# Side-chain replacements in a nanobody against a Thorsellia protein

The target is the peptidase propeptide and YPEB domain-containing protein from Thorsellia.

Target sequence: MKTQFFPMLLVASLSILLPNTEVFAKKSEQEMVRDAVRRGEILPLKQILELVNAEFDGDIIEIELDEDDDEWVYEIKVLTPQNRILEIEIDARKGRILDVDHK

Starting nanobody, numbered sequentially along the chain: QVQLQESGGGLVQAGGSLRLSCAASGRTDNIKSMGWFRQAPGTEREFVAAIILNFDYPYYADSVKGRFTISIDKAKNTVYLQMNSLKPEDTAVYYCAAYERDPSGEESVYWGQGTQVTVSS

Backbone model:
């Protein structure tokens, strides 16, 4: 007579109460920025661009906002008078320049 | 390739208005910004205005702020420059420009042929 003991491994699969991260369909980057500013998560875009204009010589030609792990980073490209492109990464919350890449 | 066609230049009295248009055609899916530069005889080409497409964010030279307005019709891939309160100093050839970055990361700037704006006293 064999006795088989199955460990009752009842892992309650804790369908854990993670907050639902709803994907916002149709939200533009402009709306994402506005919402994040309203929540106090990032600085207004105008303030970020004033920093770029103060620190770098040239014209802004591209702006992207990335969100990763609740970190917001602006990626901004500036066309310099020497016809070079600078890529600038800025911490959107504090307005701190994180990286400058010369192309 | 992107092709740019300007229109709307001409002769206008000081204090008057003009509206320039720049239609983009070809492979326009990767255009990130469009704008206007100008050049008067004997001077360097200077920046006038641009618009960052994904933010609808306009950006102006100090000399035209409050007088010029840039806008875009994305469905037509056409950028407009509304020029009000024109001065003789605004007389120049106005060039449309477009900045493109394709999915491979290749960057290009395209220029139109220019349109003459003449502001008489």
């Amino acid at each position: 007579m064999k006795t088989q003991f199955f460990p009752m491994l009842l892992v309650a699969s804790l369908s854990i109460l993670l907050p639902n991260t709803e994907v916002f369909a149709k939200k533009s980057e402009q709306e994402m920025v506005r919402d994040a500013v309203r929540r106090g998560e990032i600085l207004p875009l105008k303030q970020i661009l004033e920093l770029v204009n103060a620190e770098f010589d040239g014209d802004i030609i591209e702006i992207e906002l990335d969100e990763d792990d609740d970190e917001w980073v602006y990626e901004i490209k500036v066309l310099t008078p020497q016809n070079r492109i600078l890529e600038i990464e800025i911490d959107a919350r504090k307005g701190r320049i994180l990286d400058v890449d010369h192309k | 390739q992107v092709q740019l066609q300007e229109s709307g230049g001409g002769l206008v009295q000081a204090g008057g208005s003009l509206r320039l248009s720049c239609a983009a055609s070809g492979r326009t899916d990767n255009i990130k910004s469009m704008g206007w530069f100008r050049q008067a005889p004997g001077t360097e080409r200077e920046f006038v205005a641009a618009i960052i497409l994904n933010f609808d964010y306009p950006y102006y030279a100090d000399s035209v702020k409050g007088r010029f307005t840039i806008s875009i019709d994305k469905a037509k891939n056409t950028v407009y420059l509304q020029m009000n309160s024109l001065k003789p100093e605004d007389t120049a050839v106005y060039y449309c420009a477009a900045y493109e970055r394709d999915p491979s990361g290749e960057e290009s700037v395209y220029w139109g042929q220019g349109t003459q704006v003449t502001v008489s006293s």

All structures and binding outcomes here are computed predictions, and none comes from an assay.

Design 1. Carrying p.Phe55Leu, the binder is predicted to attach to the target more firmly. In CDR2, Phe55 lies against target Glu29, Gln30, Val33, Leu45 and Ile63. Leucine keeps only Glu29 and Ile63 as packing partners, but its backbone hydrogen-bonds to Gln30, so the smaller side chain may let the loop settle better. This design becomes the parent sequence.

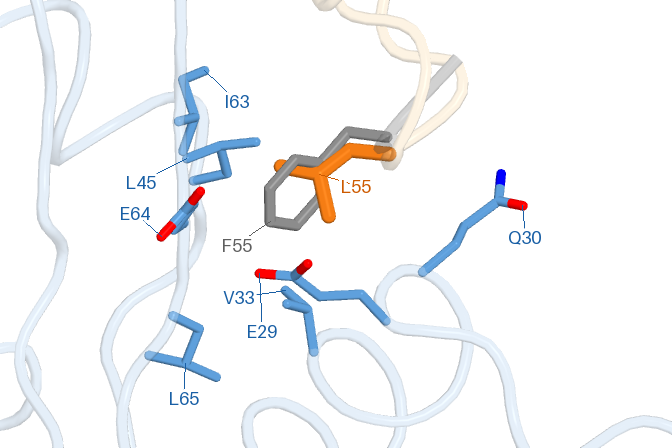
Replacement p.Phe55Leu, with the old side chain gray, the new one orange and target residues, including Glu29, Gln30 and Ile63, blue. Each close-up shows one of several predicted models, with close polar atoms joined by dashes; the discussion ignores those that don't recur across predictions.

Design 2. The replacement p.Tyr59Trp likely leaves modelled complex formation about the same. This CDR2 position gives up packing and a hydrogen bond to the backbone at target Ile60, and rests instead on the helix residues Leu49 and Asn53. Loss and gain appear to cancel, and the parent sequence stays.

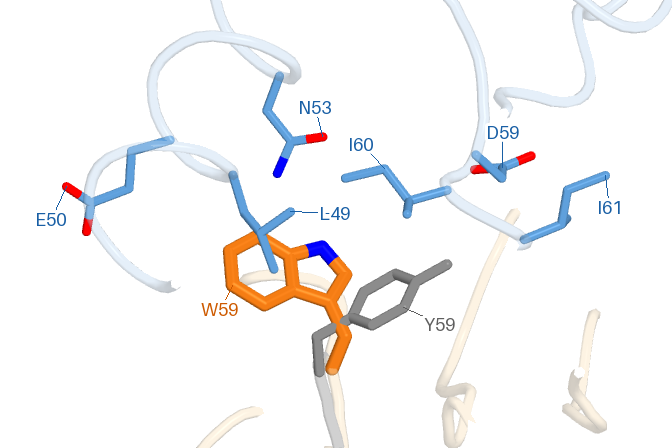
Replacement p.Tyr59Trp beside target Leu49, Asn53 and Ile60.

Design 3. For p.Ile52Leu with p.Tyr57Val, the prediction is probably looser binding than the parent sequence. Both CDR2 positions shed a hydrophobic partner: residue 52 loses target Ile60, and the short Val57 reaches target Leu45 but not Leu49. New contacts from binder Arg45 and Tyr99 apparently do not compensate, and the pair is dropped.

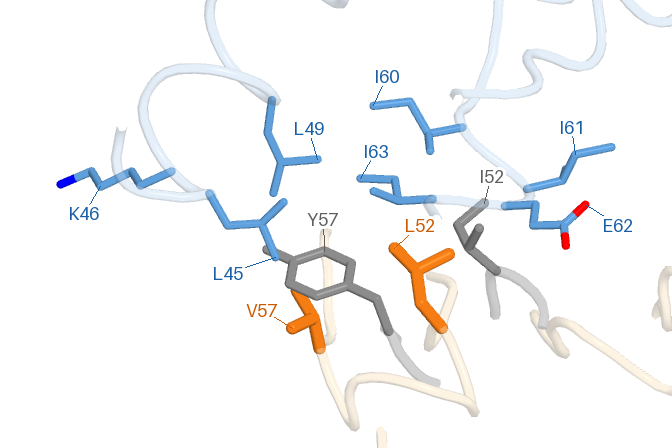
Replacements p.Ile52Leu and p.Tyr57Val near target Leu45, Leu49 and Ile60.

Design 4. Carrying p.Ser33Asn and p.Arg101Thr, the binder is expected to attach far less firmly. In the parent sequence, Ser33 of CDR1 hydrogen-bonds to the backbone of target Ile61, and Arg101 of CDR3 forms salt bridges with target Glu62 and Glu64. The variant cannot be placed reliably and is discarded. Added bulk at 33 or lost charge at 101 could be responsible.

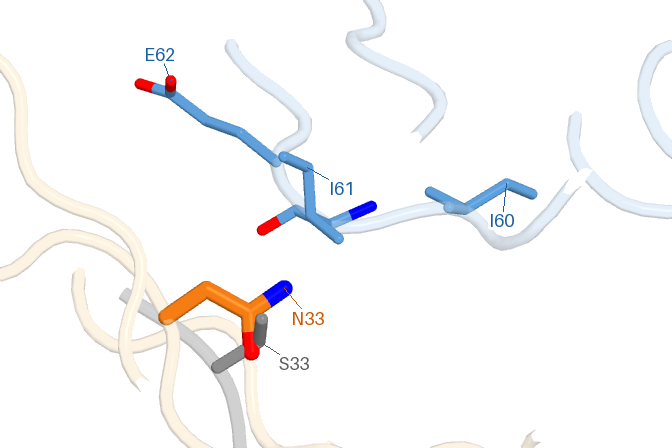
Replacement p.Ser33Asn beside target Ile60, Ile61 and Glu62.

Design 5. The replacement p.Tyr99Trp likely disfavors complex formation, by a large predicted margin. Tyr99 of CDR3 covers target Ile61 and Glu62 and hydrogen-bonds to the latter. Tryptophan yields no dependable arrangement, perhaps because its double ring is too large to lie on this strand. Tyrosine is retained.

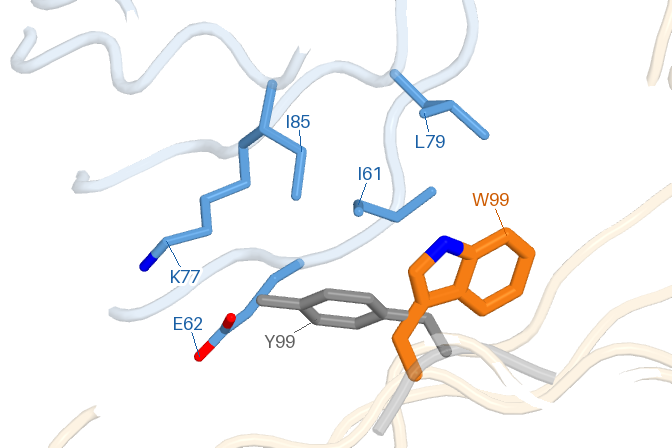
Replacement p.Tyr99Trp near target Ile61, Glu62 and Lys77.

Design 6. With p.Ile52Met, computed binding is probably much tighter than in the parent sequence. Methionine preserves the contacts with target Ile60, Ile61 and Ile63 and adds Glu62, suggesting that a longer uncharged side chain covers the strand better. Elsewhere the binder gains contacts with target Asn83, Glu29 and Leu49, while its Ser33 loses some packing and its Tyr59 a hydrogen bond. Met52 is carried forward.

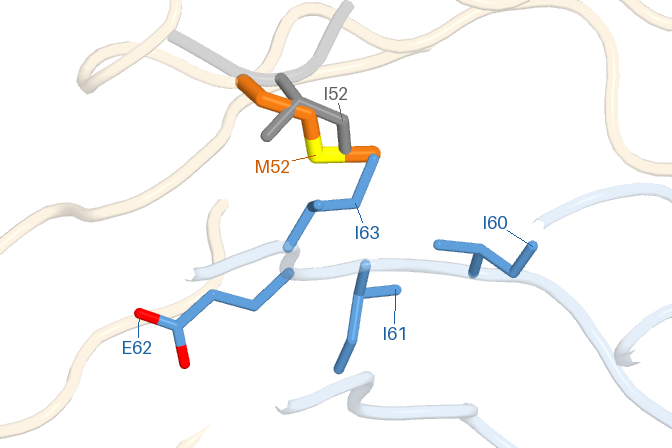
Replacement p.Ile52Met along target Ile60 to Ile63.

Design 7. Carrying p.Met52Tyr and p.Val109Phe, the binder is predicted to attach more firmly. Tyr52 leaves target Glu62 but keeps the three isoleucines and hydrogen-bonds to the Ile60 backbone. In CDR3, Val109 only grazes target Ile61, Leu79 and Ile85, whereas phenylalanine sits against this hydrophobic patch. Either change could supply the gain, and both enter the parent sequence.

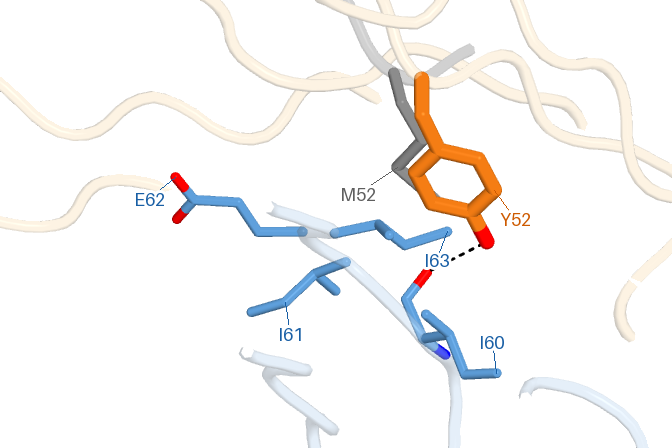
Replacement p.Met52Tyr beside target Ile60, Ile61 and Ile63.

Design 8. Together, p.Tyr59Leu and p.Tyr99Phe likely disfavor formation of the modelled complex. Binder Tyr59 now touches target Leu49 and hydrogen-bonds to Asn53, and leucine does neither. Phe99 preserves the ring packing but lacks the hydroxyl that bonds to target Glu62. The two losses cannot be weighed separately, and neither replacement is kept.

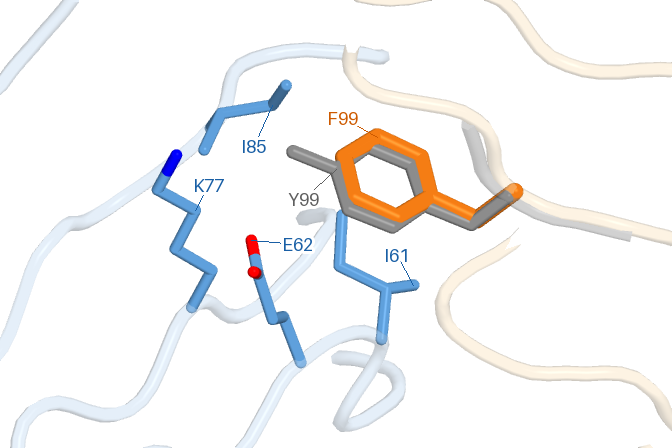
Replacement p.Tyr99Phe near target Ile61 and Glu62.

Design 9. For p.Leu55Arg with p.Asp56Ala, predicted binding is probably far looser than in the parent sequence, which stands. Binder Leu55 nestles against target Glu29 and Ile63, while Asp56 hardly reaches target Gln30. A long, charged side chain in the leucine's place seems the likelier cause, but there is no trustworthy model of the complex to confirm it.

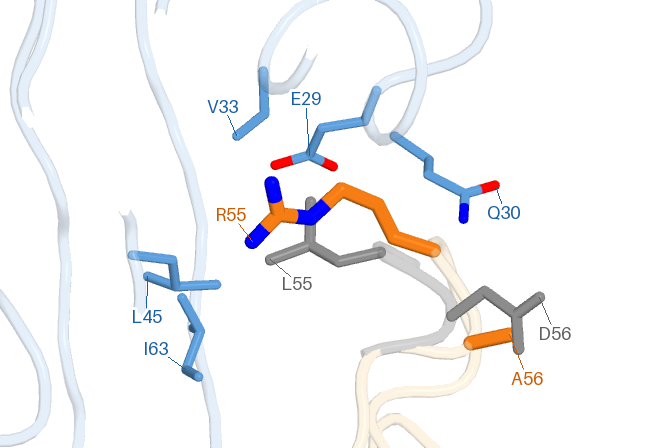
Replacements p.Leu55Arg and p.Asp56Ala, overlaid on the parent pose near target Glu29, Gln30 and Ile63.

Design 10. Carrying p.Leu55Lys and p.Tyr99Leu, the binder is expected to attach much less firmly. Lysine puts a charge where leucine meets target Ile63, and Leu99 removes the flat ring lying over target Ile61 and Glu62. Either could explain why no clear binding mode emerges. The pair is set aside.

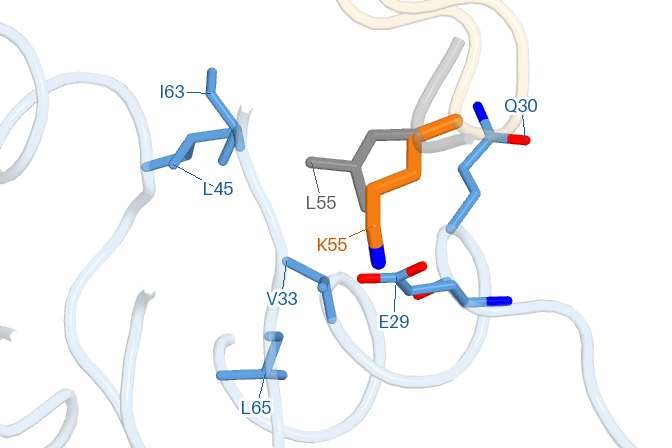
Replacement p.Leu55Lys, overlaid on the parent pose near target Glu29 and Ile63.

Design 11. The replacements p.Ser33Ala and p.Tyr52Arg likely disfavor complex formation, and the computed penalty is large. Both remove hydroxyl groups from residues that hydrogen-bond to the target backbone, at Ile61 and Ile60 respectively. Arginine may also be ill suited to a site lined with isoleucines. The variant's placement is uncertain, and the parent sequence remains.

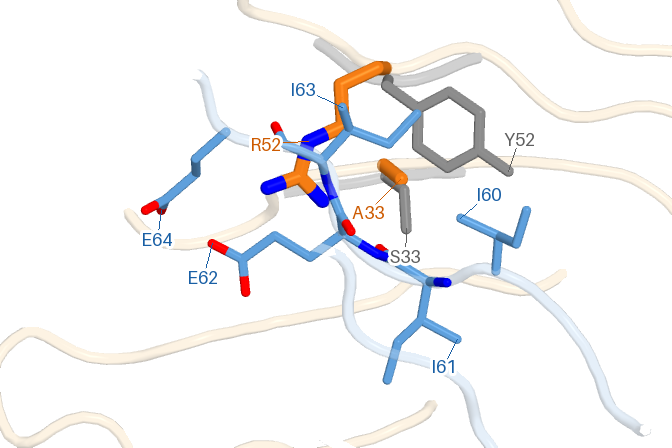
Replacements p.Tyr52Arg and p.Ser33Ala, overlaid on the parent pose along target Ile60 to Ile63.

Design 12. With p.Tyr59Gln and p.Arg101Lys, modelled binding is probably far looser than in the parent sequence. Gln59 merely brushes target Leu49 and Asn53, the tyrosine's partners. Lys101 loses both salt bridges to target Glu62 and Glu64 yet stays near the like charge of target Lys77, and the binder shifts. Charge alone may not substitute for arginine's broad guanidinium group. Both replacements are dropped.

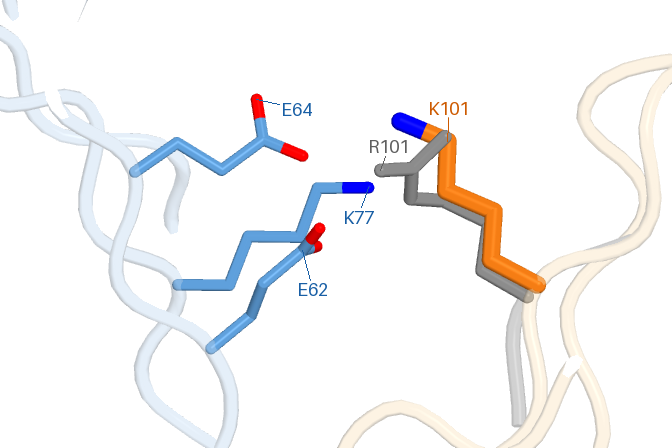
Replacement p.Arg101Lys among target Glu62, Glu64 and Lys77.

Design 13. Carrying p.Ser33Gly and p.Leu55Ile, the binder is predicted to attach far less firmly. Glycine has no side chain to bond to the backbone of target Ile61, and isoleucine, branching closer to the main chain, may fit poorly against target Glu29 and Ile63. Without a reliable structure, both explanations are tentative. The parent sequence is unchanged.

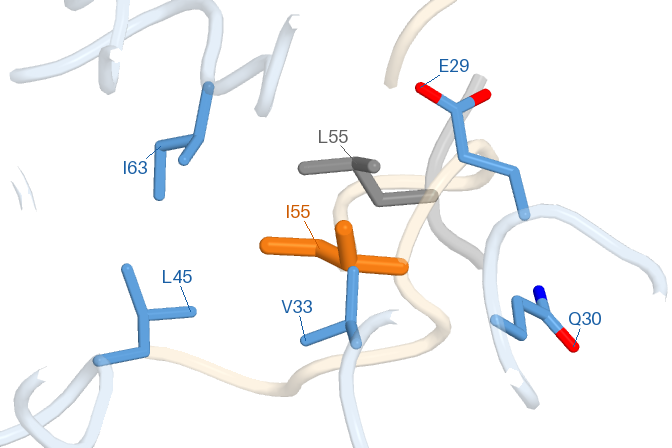
Replacement p.Leu55Ile near target Glu29, Gln30 and Ile63.

Design 14. Combining p.Asn54Tyr and p.Tyr99Lys likely disfavors modelled complex formation strongly. In CDR2, Asn54 hydrogen-bonds to target Glu29 and the Ile63 backbone. The variant binds in a different orientation, where Tyr54 keeps Glu29 but trades Ile63 for target Gln30 and Arg34. Lys99 leaves target Ile61 and forms salt bridges with Glu62 and Glu64. These seem not to repay the lost strand contacts, and the pair is rejected.

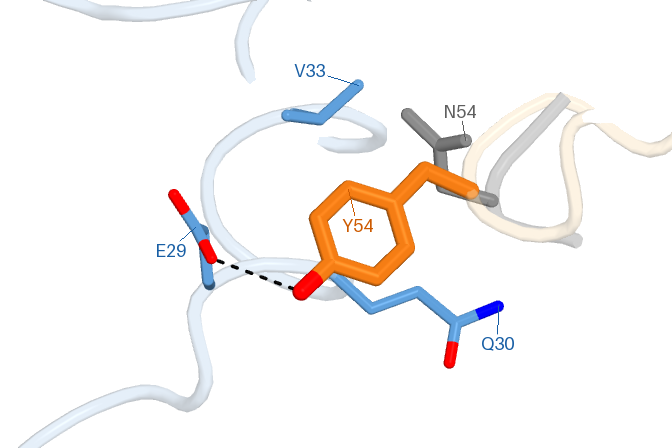
Replacement p.Asn54Tyr near target Glu29, Gln30 and Val33, with the old binder overlaid on the new pose.

Design 15. For p.Asp56Asn with p.Tyr59Trp, the prediction is probably tighter binding than the parent sequence. Residue 56 still only skims target Gln30, though losing its negative charge may help near an acidic surface. Trp59 gives up the hydrogen bond to target Asn53 and spreads across Lys46 and Leu49. Since tryptophan made little difference in design 2, the gain may come from Asn56 or from the changed surroundings. Both are carried forward.

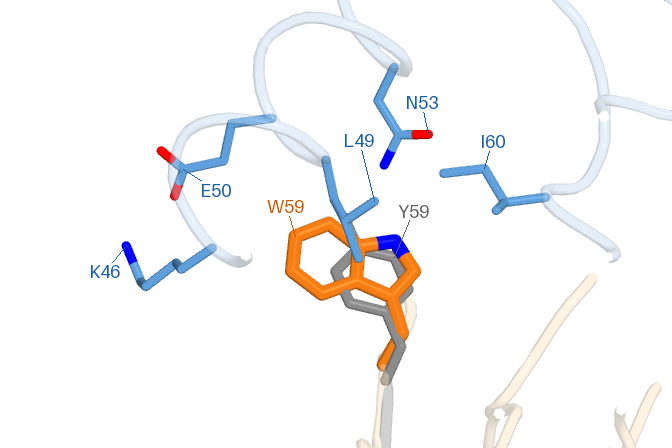
Replacement p.Tyr59Trp beside target Lys46, Leu49 and Asn53.

Design 16. Carrying p.Tyr52Phe and p.Glu107Ser, the binder is expected to attach with about equal firmness. Phe52 loses the hydrogen bond to target Ile60 but covers Ile60 through Ile63. In CDR3, Ser107 forfeits salt bridges with target Lys77 and Lys103. These polar contacts may be dispensable, or offset by gains such as the restored bond from binder Tyr99 to target Glu62. The parent sequence stays.

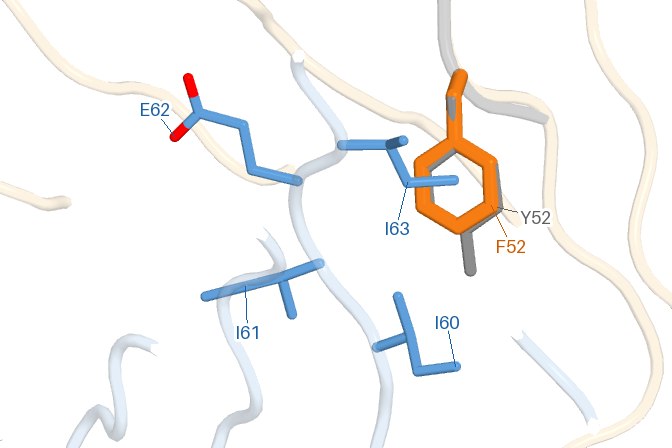
Replacement p.Tyr52Phe along target Ile60 to Ile63.

Design 17. The pair p.Tyr99His and p.Phe109Tyr likely disfavors complex formation, with a large predicted loss. Both original rings touch target Ile61, and Phe109 also covers target Leu79 and Ile85. More polar rings may be costly to bury there, although the variant cannot be positioned with confidence. Neither is adopted.

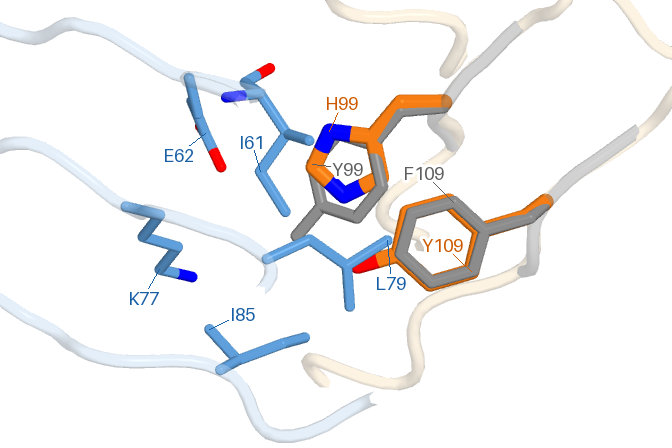
Replacements p.Phe109Tyr and p.Tyr99His, overlaid on the parent pose near target Ile61, Leu79 and Ile85.

Design 18. With p.Asn54Leu, computed binding is probably far looser than in the parent sequence. Leucine touches target Glu29, Ile63 and Glu64, and its backbone bonds to Gln30, but asparagine's hydrogen bonds to Glu29 and Ile63 disappear. The binder shifts, moving its Leu55 onto target Gln30 and Val33. This single replacement suggests that Asn54 holds the loop in register, and asparagine is retained.

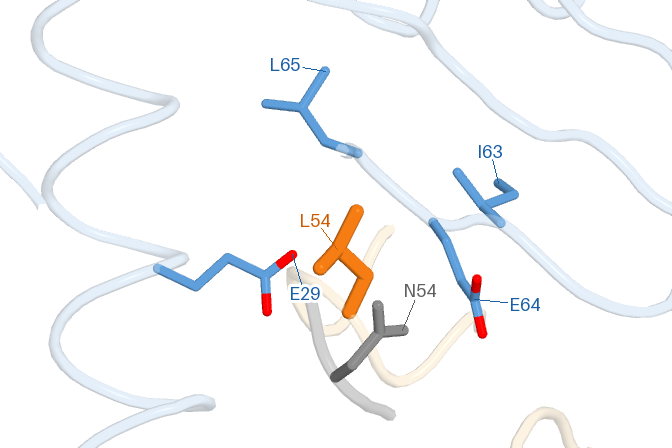
Replacement p.Asn54Leu near target Glu29, Ile63 and Glu64.

The best overall is design 15, which differs from the start by p.Ile52Tyr, p.Phe55Leu, p.Asp56Asn, p.Tyr59Trp and p.Val109Phe. It is predicted to bind far better than the starting nanobody, with a confidently modelled interface.

Final sequence: QVQLQESGGGLVQAGGSLRLSCAASGRTDNIKSMGWFRQAPGTEREFVAAIYLNLNYPWYADSVKGRFTISIDKAKNTVYLQMNSLKPEDTAVYYCAAYERDPSGEESFYWGQGTQVTVSS

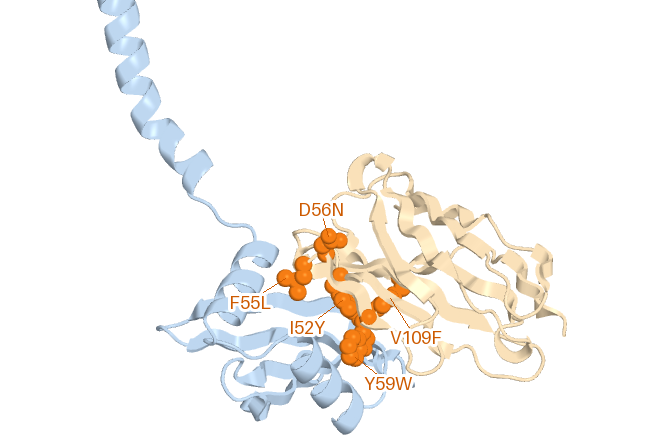
The final complex, with the target pale blue, the binder pale orange and side chains that differ from the start as orange spheres.

The predictions favor a binder that covers the target strand from Ile60 to Glu64 with uncharged bulk and well-placed polar groups. On the binder, this means methionine or an aromatic ring at 52, tyrosine at 99, and phenylalanine at 109 for the patch of target Ile61, Leu79 and Ile85. Binder Asn54 supplies hydrogen bonds, and paired replacements also support keeping Ser33 for the target backbone and Arg101 for its two glutamates. Against the target helices, the favored residues are leucine at 55 and aromatic rings at 57 and 59.

The predictions argue against leucine at 54 and tryptophan at 99. Less directly, because the changes come in pairs, they discourage positive charge at 52, 55 or 99, smaller side chains at 57 or 59, and more polar rings at 99 and 109.